# Tuning an antibody Fv against a helix-turn-helix protein

The target is a helix-turn-helix protein from Alphaproteobacteria, or possibly one domain of it.

Target sequence: MTPAEISEARRTLSLTQGQLAAVMGLRGPAAISEWESGKRSPDGRSVRLIEAYLAGYRPGDWPI

Starting Fv, with heavy chain (HC) and light chain (LC) each numbered sequentially: VH: QVQLLESGGGLVQPGGSLRLSCAASGFTFRFYFMSWVRQAPGKGLEWVSGINSLGSNIYYADSVKGRFTISRDNSKNTLYLQMNSLRAEDTAVYYCARGQDTDLSDFRLAYWGQGTLVTVSS VL: QSVLTQPPSASGTPGQRVTISCSGSSSNIGSNYVSWYQQLPGTAPKLLIYKNNQRPSGVPDRFSGSKSGTSASLAISGLQSEDEADYYCSAWDNSLKAGVFGGGTKLTVL

Predicted starting complex, target first:
Amino acid sequence: MTPAEISEARRTLSLTQGQLAAVMGLRGPAAISEWESGKRSPDGRSVRLIEAYLAGYRPGDWPI
Amino acid sequence: QVQLLESGGGLVQPGGSLRLSCAASGFTFRFYFMSWVRQAPGKGLEWVSGINSLGSNIYYADSVKGRFTISRDNSKNTLYLQMNSLRAEDTAVYYCARGQDTDLSDFRLAYWGQGTLVTVSS
Amino acid sequence: QSVLTQPPSASGTPGQRVTISCSGSSSNIGSNYVSWYQQLPGTAPKLLIYKNNQRPSGVPDRFSGSKSGTSASLAISGLQSEDEADYYCSAWDNSLKAGVFGGGTKLTVL
Repeated sequence: MTPAEISEARRTLSLTQGQLAAVMGLRGPAAISEWESGKRSPDGRSVRLIEAYLAGYRPGDWPI
Repeated sequence: QVQLLESGGGLVQPGGSLRLSCAASGFTFRFYFMSWVRQAPGKGLEWVSGINSLGSNIYYADSVKGRFTISRDNSKNTLYLQMNSLRAEDTAVYYCARGQDTDLSDFRLAYWGQGTLVTVSS
Repeated sequence: QSVLTQPPSASGTPGQRVTISCSGSSSNIGSNYVSWYQQLPGTAPKLLIYKNNQRPSGVPDRFSGSKSGTSASLAISGLQSEDEADYYCSAWDNSLKAGVFGGGTKLTVL
């Protein structure tokens, strides 16, 4: 999943970087920002979790 | 630029079949909920069918259940509608539309193709 | 026949404010966000409002939406001749497991 694809996925989910970090169990938006800039790449489990969200999975803390 | 291009419309007799395609470009197709929406000549919009990003959740309007099949090929960035047992009331322009939120509480169709005409007539 | 009920027509003069109502039920508008679409003659529909009251980029702020209970409203202020179009409301229906539209409202600018 490329940096541009991560940004597109997050916007499709209507989430801020902070909101995506929260539902993924990350400490803050910095990891998402680094993925979207290309500074770091997400691990395979993070990619799979994003893909699960895109397919309709919603954890209990999903923002309304 | 987001583009959706429908094809496969035409004239068909009642009881016939037709397959519509929608070629998608300018976005990551596999991320989006996709819909077919139709509009009979001089009439309003009718939602027909929708499919989530992975194709794991599929939905139909009651008017087409059992006759129409939606599918997608994410490797070809293409949405399909197989229409069987066609009736005169299926005559419409068929639009391909891109949704956004797969939990469906936010059911917006942000981008639309220009449509393809299906005419069912003897 | 449409699941959501809209008036079939509306009219106004340039510069005035017009509202278009959309009536649904607890299974659609009562539970889910409303979207509105504008359809100019001979063209595909265009998203005008989403999430009850949000405008996509490029939609003028004279278009506004609201929702109360199982009903929604589209308001057009500062009416212009190019606003002459058909307008549709839409939502997901949890009972039908389907998208639903209103029957459409033909807006005439006098």

Every structure and outcome described here is a computational prediction, and none has been tested in the laboratory.

## The CDR-H1 and CDR-H3 loops

What happens when HC Phe27Arg and HC Phe31Lys replace two aromatic rings in CDR-H1 with positive charges?

Result: The pair is predicted to weaken binding greatly, so the starting design remains the current lead. HC Phe27 only grazes target Glu8, but HC Phe31 rests against target Met1, Glu5, Glu8, Ala9 and Leu54. The variant cannot be placed reliably on the target. Losing the broad contact at position 31 is a plausible cause, although neither change is tested alone.

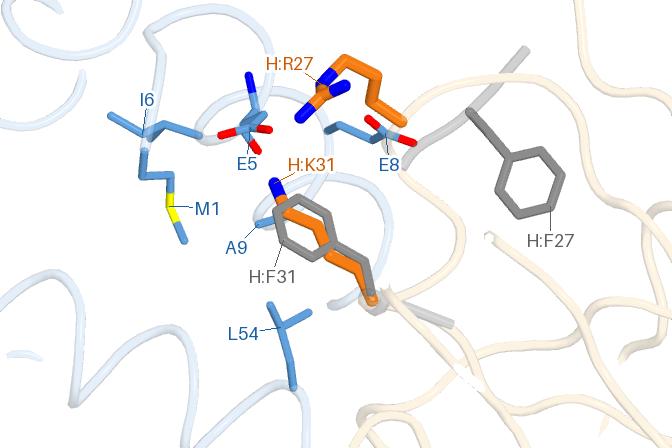
HC Phe27Arg and Phe31Lys, overlaid on the earlier pose near target Met1, Glu5, Glu8 and Leu54, with old side chains gray, new ones orange and target residues blue. The close-ups each come from a single predicted structure, whose polar contacts are dashed; some don't hold up in repeat predictions, and the text doesn't count them.

How does HC Asp101Gly, which removes an acidic side chain from CDR-H3, affect the design?

Result: It is predicted to strengthen binding, and the variant becomes the current lead. The aspartate forms a salt bridge with target Arg58, whereas glycine merely brushes target Thr12 and Leu54. HC Gln100 also loses its hydrogen bond to the backbone of target Thr12. These losses do not explain the gain, though glycine may let the loop settle with less strain.

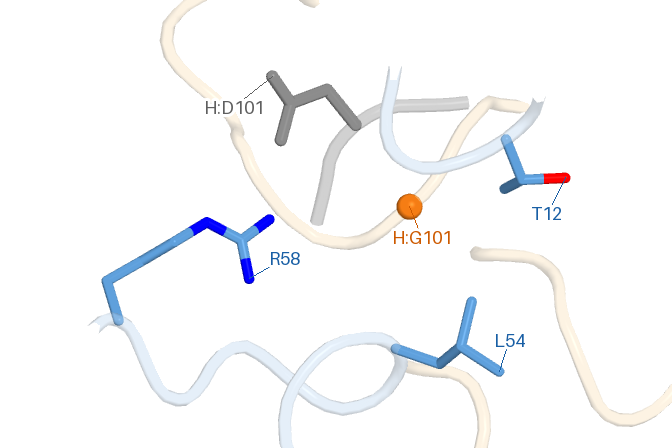
HC Asp101Gly beside target Thr12, Leu54 and Arg58.

## CDR-H2 and the rim of the interface

What comes of adding a ring and a charge to CDR-H2 with HC Leu54Phe and HC Asn57Lys?

Result: Predicted binding weakens sharply, and both changes are dropped. HC Leu54 sits against target Ala55, and phenylalanine extends that contact to target Glu51 and Leu54. HC Asn57 skims target Ala55, while lysine finds no lasting partner. HC Thr102 gains a hydrogen bond to target Arg58, but HC Ser53 and Thr102 lose theirs to the backbone of target Ala55 and Gly56, respectively. The larger ring may gain its contacts by displacing its neighbours, though the lysine could also contribute.

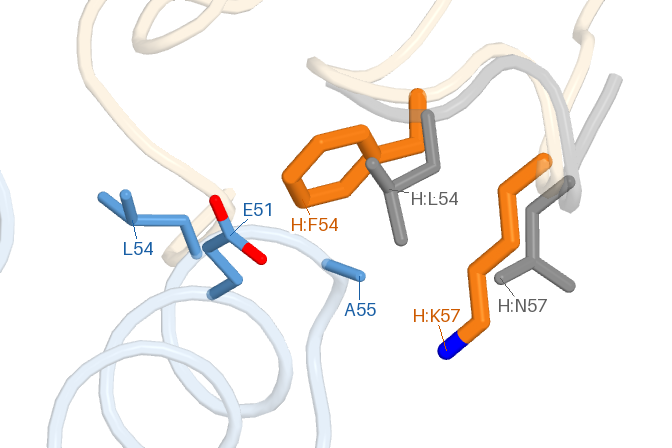
HC Leu54Phe and Asn57Lys with target Glu51, Leu54 and Ala55.

Does a smaller, more polar side chain further along CDR-H2, HC Ile58Thr, make a difference?

Result: Binding is predicted to stay about the same, and the current lead keeps isoleucine. Neither residue is in sustained contact with the target, which probably explains the tolerance.

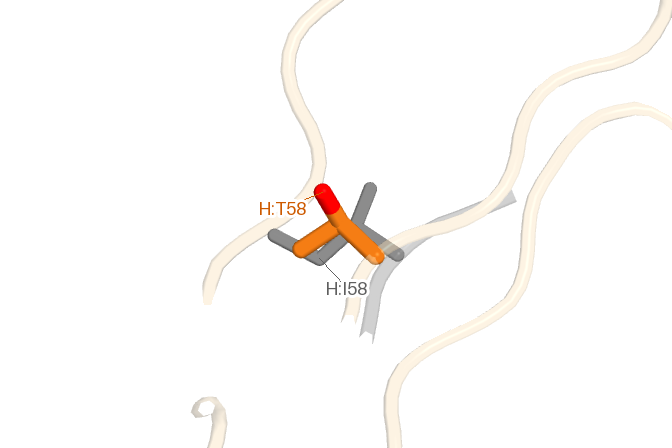
HC Ile58Thr, with no target residue near enough to be drawn.

What does HC Gln100Glu do by turning an amide in CDR-H3 into an acid?

Result: This change is predicted to strengthen binding, and it joins HC Gly101 in the current lead. Glutamine lightly touches target Arg11, Thr12 and Ser14, while glutamate holds no stable contact. HC Thr102 also gives up its packing against target Ala55 and its hydrogen bond to the backbone of target Gly56. The contacts offer no explanation, and a longer-range attraction to target Arg11 is only a possibility.

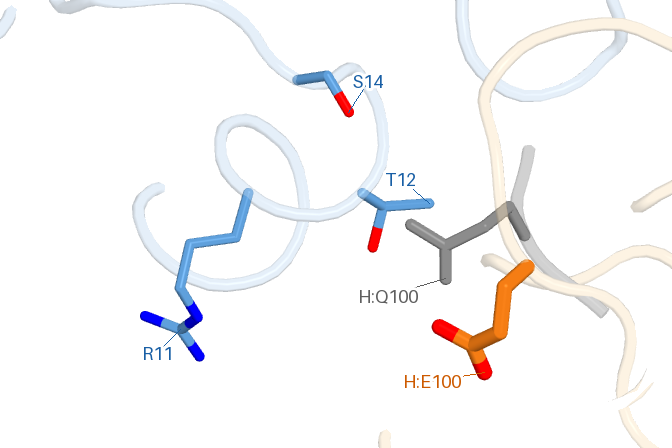
HC Gln100Glu near target Arg11, Thr12 and Ser14.

How does the design respond when HC Asn52Gly removes a side chain from CDR-H2?

Result: The change is predicted to weaken binding severely, so asparagine stays. Its amide forms a hydrogen bond with the backbone of target Ala55, which glycine does not replace. HC Ser53 loses its own bond to that backbone, and HC Tyr32 stops packing against target Thr12. The asparagine therefore seems to help position more of the interface than it touches.

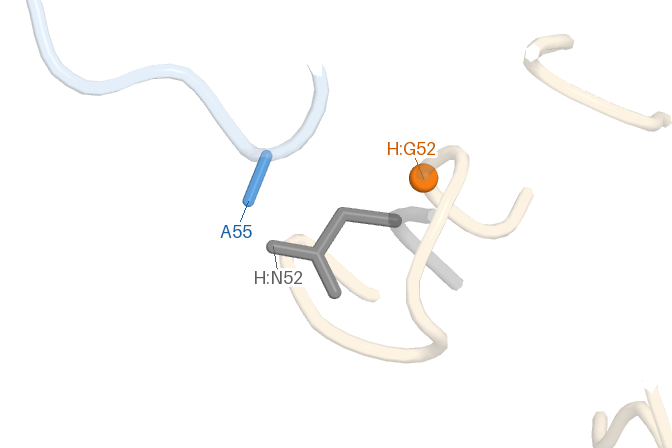
HC Asn52Gly next to target Ala55.

## Around the target's N-terminal helix

What follows from pairing HC Phe31Tyr in CDR-H1 with HC Leu54Phe in CDR-H2?

Result: Together they are predicted to weaken binding greatly, and neither is kept. In the current lead, HC Phe31 covers the patch around target Glu5 and Ala9, and HC Leu54 meets target Ala55. The variant has no dependable bound arrangement. Burying tyrosine's hydroxyl could be costly, but HC Leu54Phe also appears in an earlier unfavorable pair, so the blame cannot be assigned.

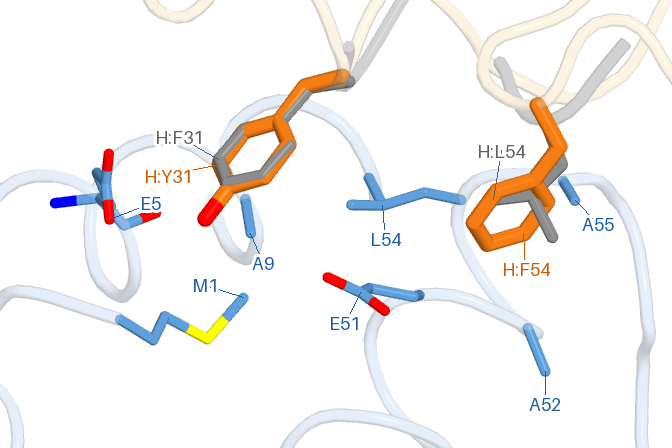
HC Phe31Tyr and Leu54Phe with target Met1, Glu5, Ala9, Glu51, Leu54 and Ala55.

What if HC Arg30Gln keeps a polar side chain in CDR-H1 but removes its charge?

Result: Much weaker binding is predicted, and the current lead is unchanged. Arginine forms a salt bridge with target Glu5, whereas the shorter, neutral glutamine makes no persistent contact. This charge pair appears to matter, unlike the one given up at HC position 101.

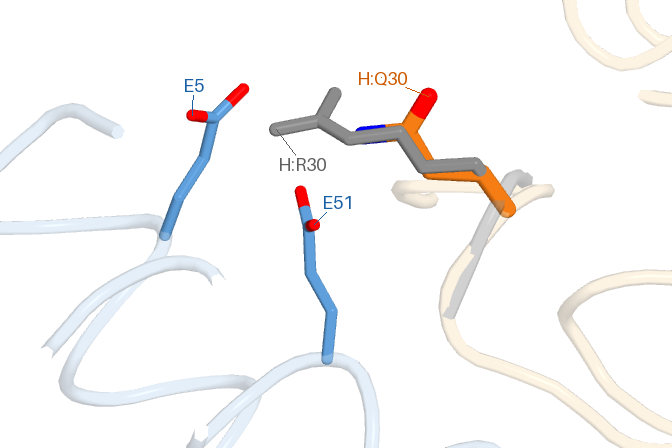
HC Arg30Gln with target Glu5 and Glu51.

How does a smaller, more polar ring fare in HC Phe31His?

Result: Histidine is predicted to weaken binding substantially and is set aside. It still lies against target Glu5 and Leu54 but no longer against Met1, Glu8 or Ala9, and HC Tyr32 loses its packing with target Thr12. The patch seems to prefer a broad nonpolar face, which even glutamates can meet with the hydrocarbon part of their side chains.

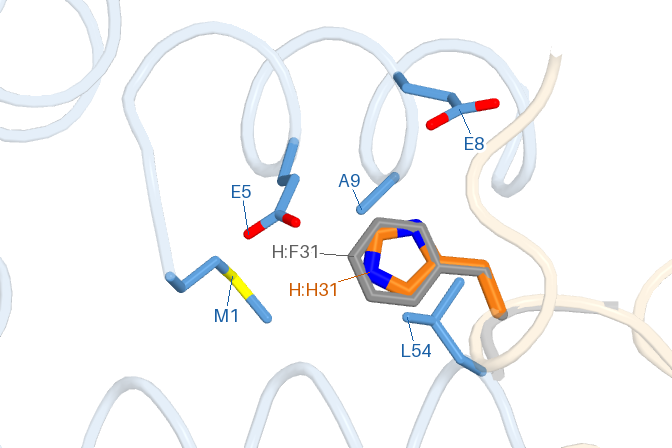
HC Phe31His among target Met1, Glu5, Glu8, Ala9 and Leu54.

What is the effect of enlarging the neighbouring ring with HC Tyr32Trp?

Result: Predicted binding is far weaker, so tyrosine is retained. Tyrosine both packs against and hydrogen-bonds to target Glu8 and Thr12, about a helical turn apart. With tryptophan, the Fv's placement becomes uncertain. The bulkier ring lacks the hydroxyl and probably cannot reproduce that combination of shape and polarity.

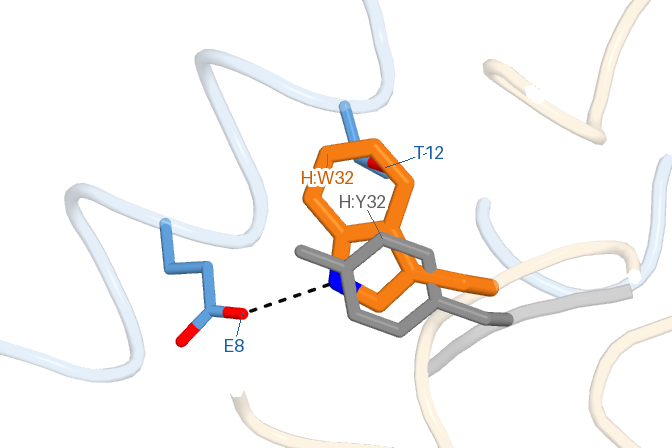
HC Tyr32Trp beside target Glu8 and Thr12.

## CDR-H3 and the surface around target Leu54

What happens when HC Gly101Gln puts a side chain back at this CDR-H3 position?

Result: Predicted binding is essentially unchanged, and glycine stays in the current lead. Glycine has only a glancing contact with target Thr12, and glutamine has none that lasts. Since glutamine does about as well, the earlier gain may owe more to removing aspartate than to glycine's flexibility.

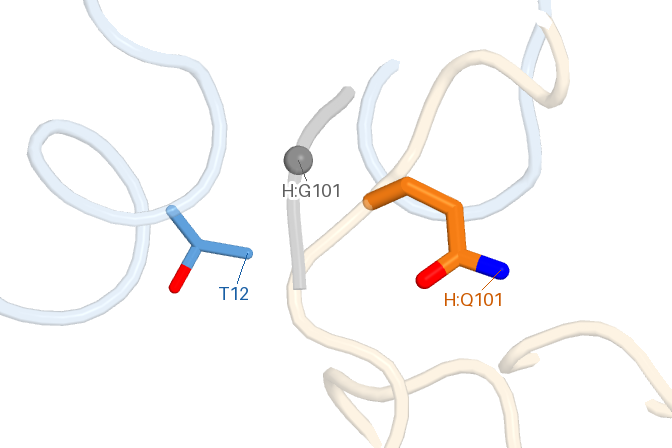
HC Gly101Gln near target Thr12.

What do HC Gly99Ala and HC Thr102Pro, which both restrict the CDR-H3 backbone, do together?

Result: They are predicted to strengthen binding, and both enter the current lead. HC Thr102 packs against target Leu13 and hydrogen-bonds to target Arg58. Proline gives up that bonding and nestles against target Thr12, Leu13 and Leu54, a largely nonpolar surface that should suit its compact ring. Neither residue at HC position 99 engages the target steadily, but alanine may support the loop, so the credit belongs to the pair.

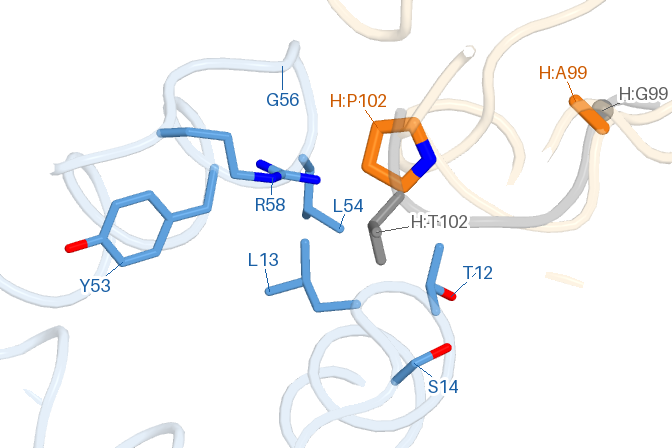
HC Gly99Ala and Thr102Pro with target Thr12, Leu13, Leu54 and Arg58.

How does HC Phe31Leu, nonpolar but without a ring, perform back in CDR-H1?

Result: Leucine is predicted to weaken binding greatly and is not carried forward. It keeps the packing against target Glu8, Ala9 and Leu54 but loses that with Met1 and Glu5. HC Arg30 gains a salt bridge to target Glu51, and HC Ser53 now leans on target Leu54, yet these do not compensate. Phenylalanine's reach and flat shape apparently matter along with its hydrophobicity.

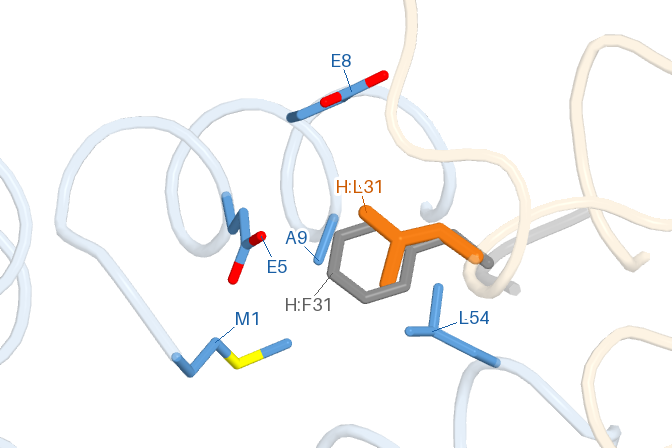
HC Phe31Leu among target Met1, Glu5, Glu8, Ala9 and Leu54.

What if HC Pro102Leu and HC Asp103Phe give CDR-H3 larger hydrophobic side chains?

Result: A large weakening of binding is predicted, and the current lead stands. Proline's fit against target Thr12, Leu13 and Leu54 shrinks to a faint contact between leucine and target Leu13. HC Asp103 just reaches target Arg58, and phenylalanine only skirts target Gly56 and Arg58. The added nonpolar surface seems to find little to cover, though the two effects cannot be separated.

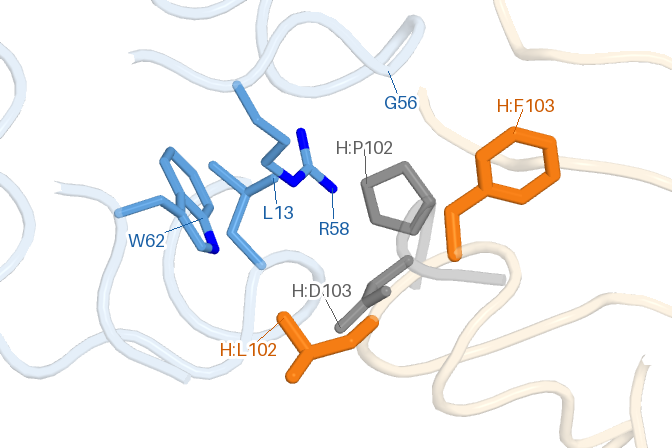
HC Pro102Leu and Asp103Phe, with the old binder overlaid on the new pose, near target Leu13, Gly56, Arg58 and Trp62.

How does an aromatic side chain compare with proline in HC Pro102Tyr?

Result: Tyrosine is predicted to weaken binding, so proline remains. The new ring lies against target Ala55 and Gly56 instead of Thr12, Leu13 and Leu54. It may be too large for proline's niche, and the loop also loses proline's backbone constraint.

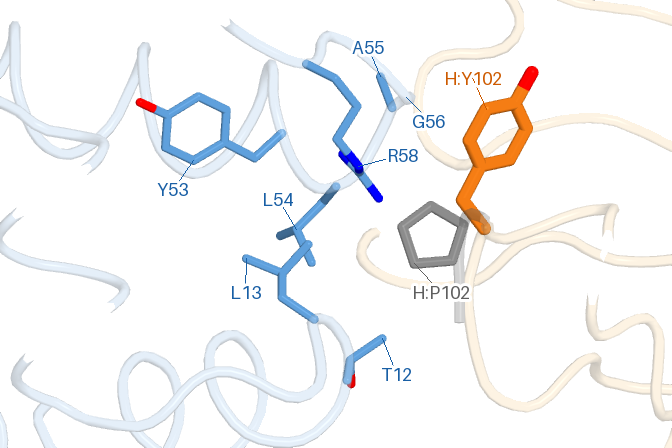
HC Pro102Tyr with target Thr12, Leu13, Leu54, Ala55 and Gly56.

## What this target wants from a binder

The best design overall carries HC Gly99Ala, Gln100Glu, Asp101Gly and Thr102Pro, with the LC unchanged. It is predicted to bind far more strongly than the starting Fv, and its interface is modelled with confidence.

Final sequence: VH: QVQLLESGGGLVQPGGSLRLSCAASGFTFRFYFMSWVRQAPGKGLEWVSGINSLGSNIYYADSVKGRFTISRDNSKNTLYLQMNSLRAEDTAVYYCARAEGPDLSDFRLAYWGQGTLVTVSS VL: QSVLTQPPSASGTPGQRVTISCSGSSSNIGSNYVSWYQQLPGTAPKLLIYKNNQRPSGVPDRFSGSKSGTSASLAISGLQSEDEADYYCSAWDNSLKAGVFGGGTKLTVL

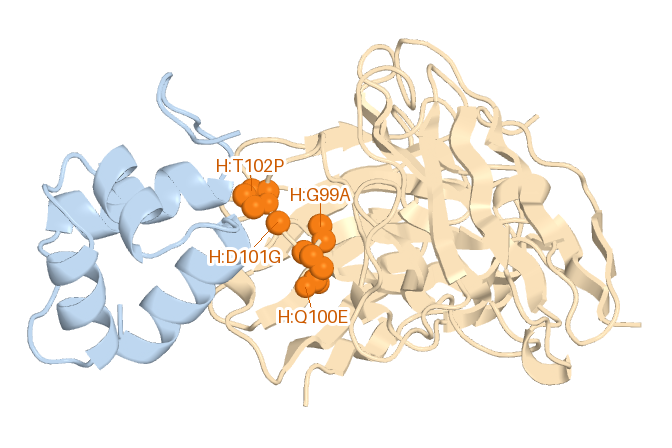
The whole final complex, with the target pale blue, the binder pale orange and side chains that differ from the start shown as orange spheres.

The predictions favor an interface carried by the HC. In CDR-H1, they favor phenylalanine at position 31 to span the patch from target Met1 to Leu54, tyrosine at 32 to pack and hydrogen-bond with target Glu8 and Thr12, and a positive arginine at 30 opposite target Glu5. HC Thr28 also hydrogen-bonds to target Glu8, although no variant tests it.

In CDR-H2, the favored arrangement has small polar side chains, HC Asn52 and Ser53, bonding to the target backbone around Leu54 and Ala55, with HC Leu54 resting on target Ala55. In CDR-H3, it has a compact proline at 102 against target Thr12, Leu13 and Leu54, accompanied by alanine at 99, glutamate at 100 and an uncharged glycine or glutamine at 101.

The predictions argue against replacing HC Phe31 or Tyr32, neutralizing HC Arg30, removing the amide of HC Asn52 or putting a bulky residue at HC position 102. Phenylalanine at HC position 54 is also suspect, though it is only tried alongside other changes.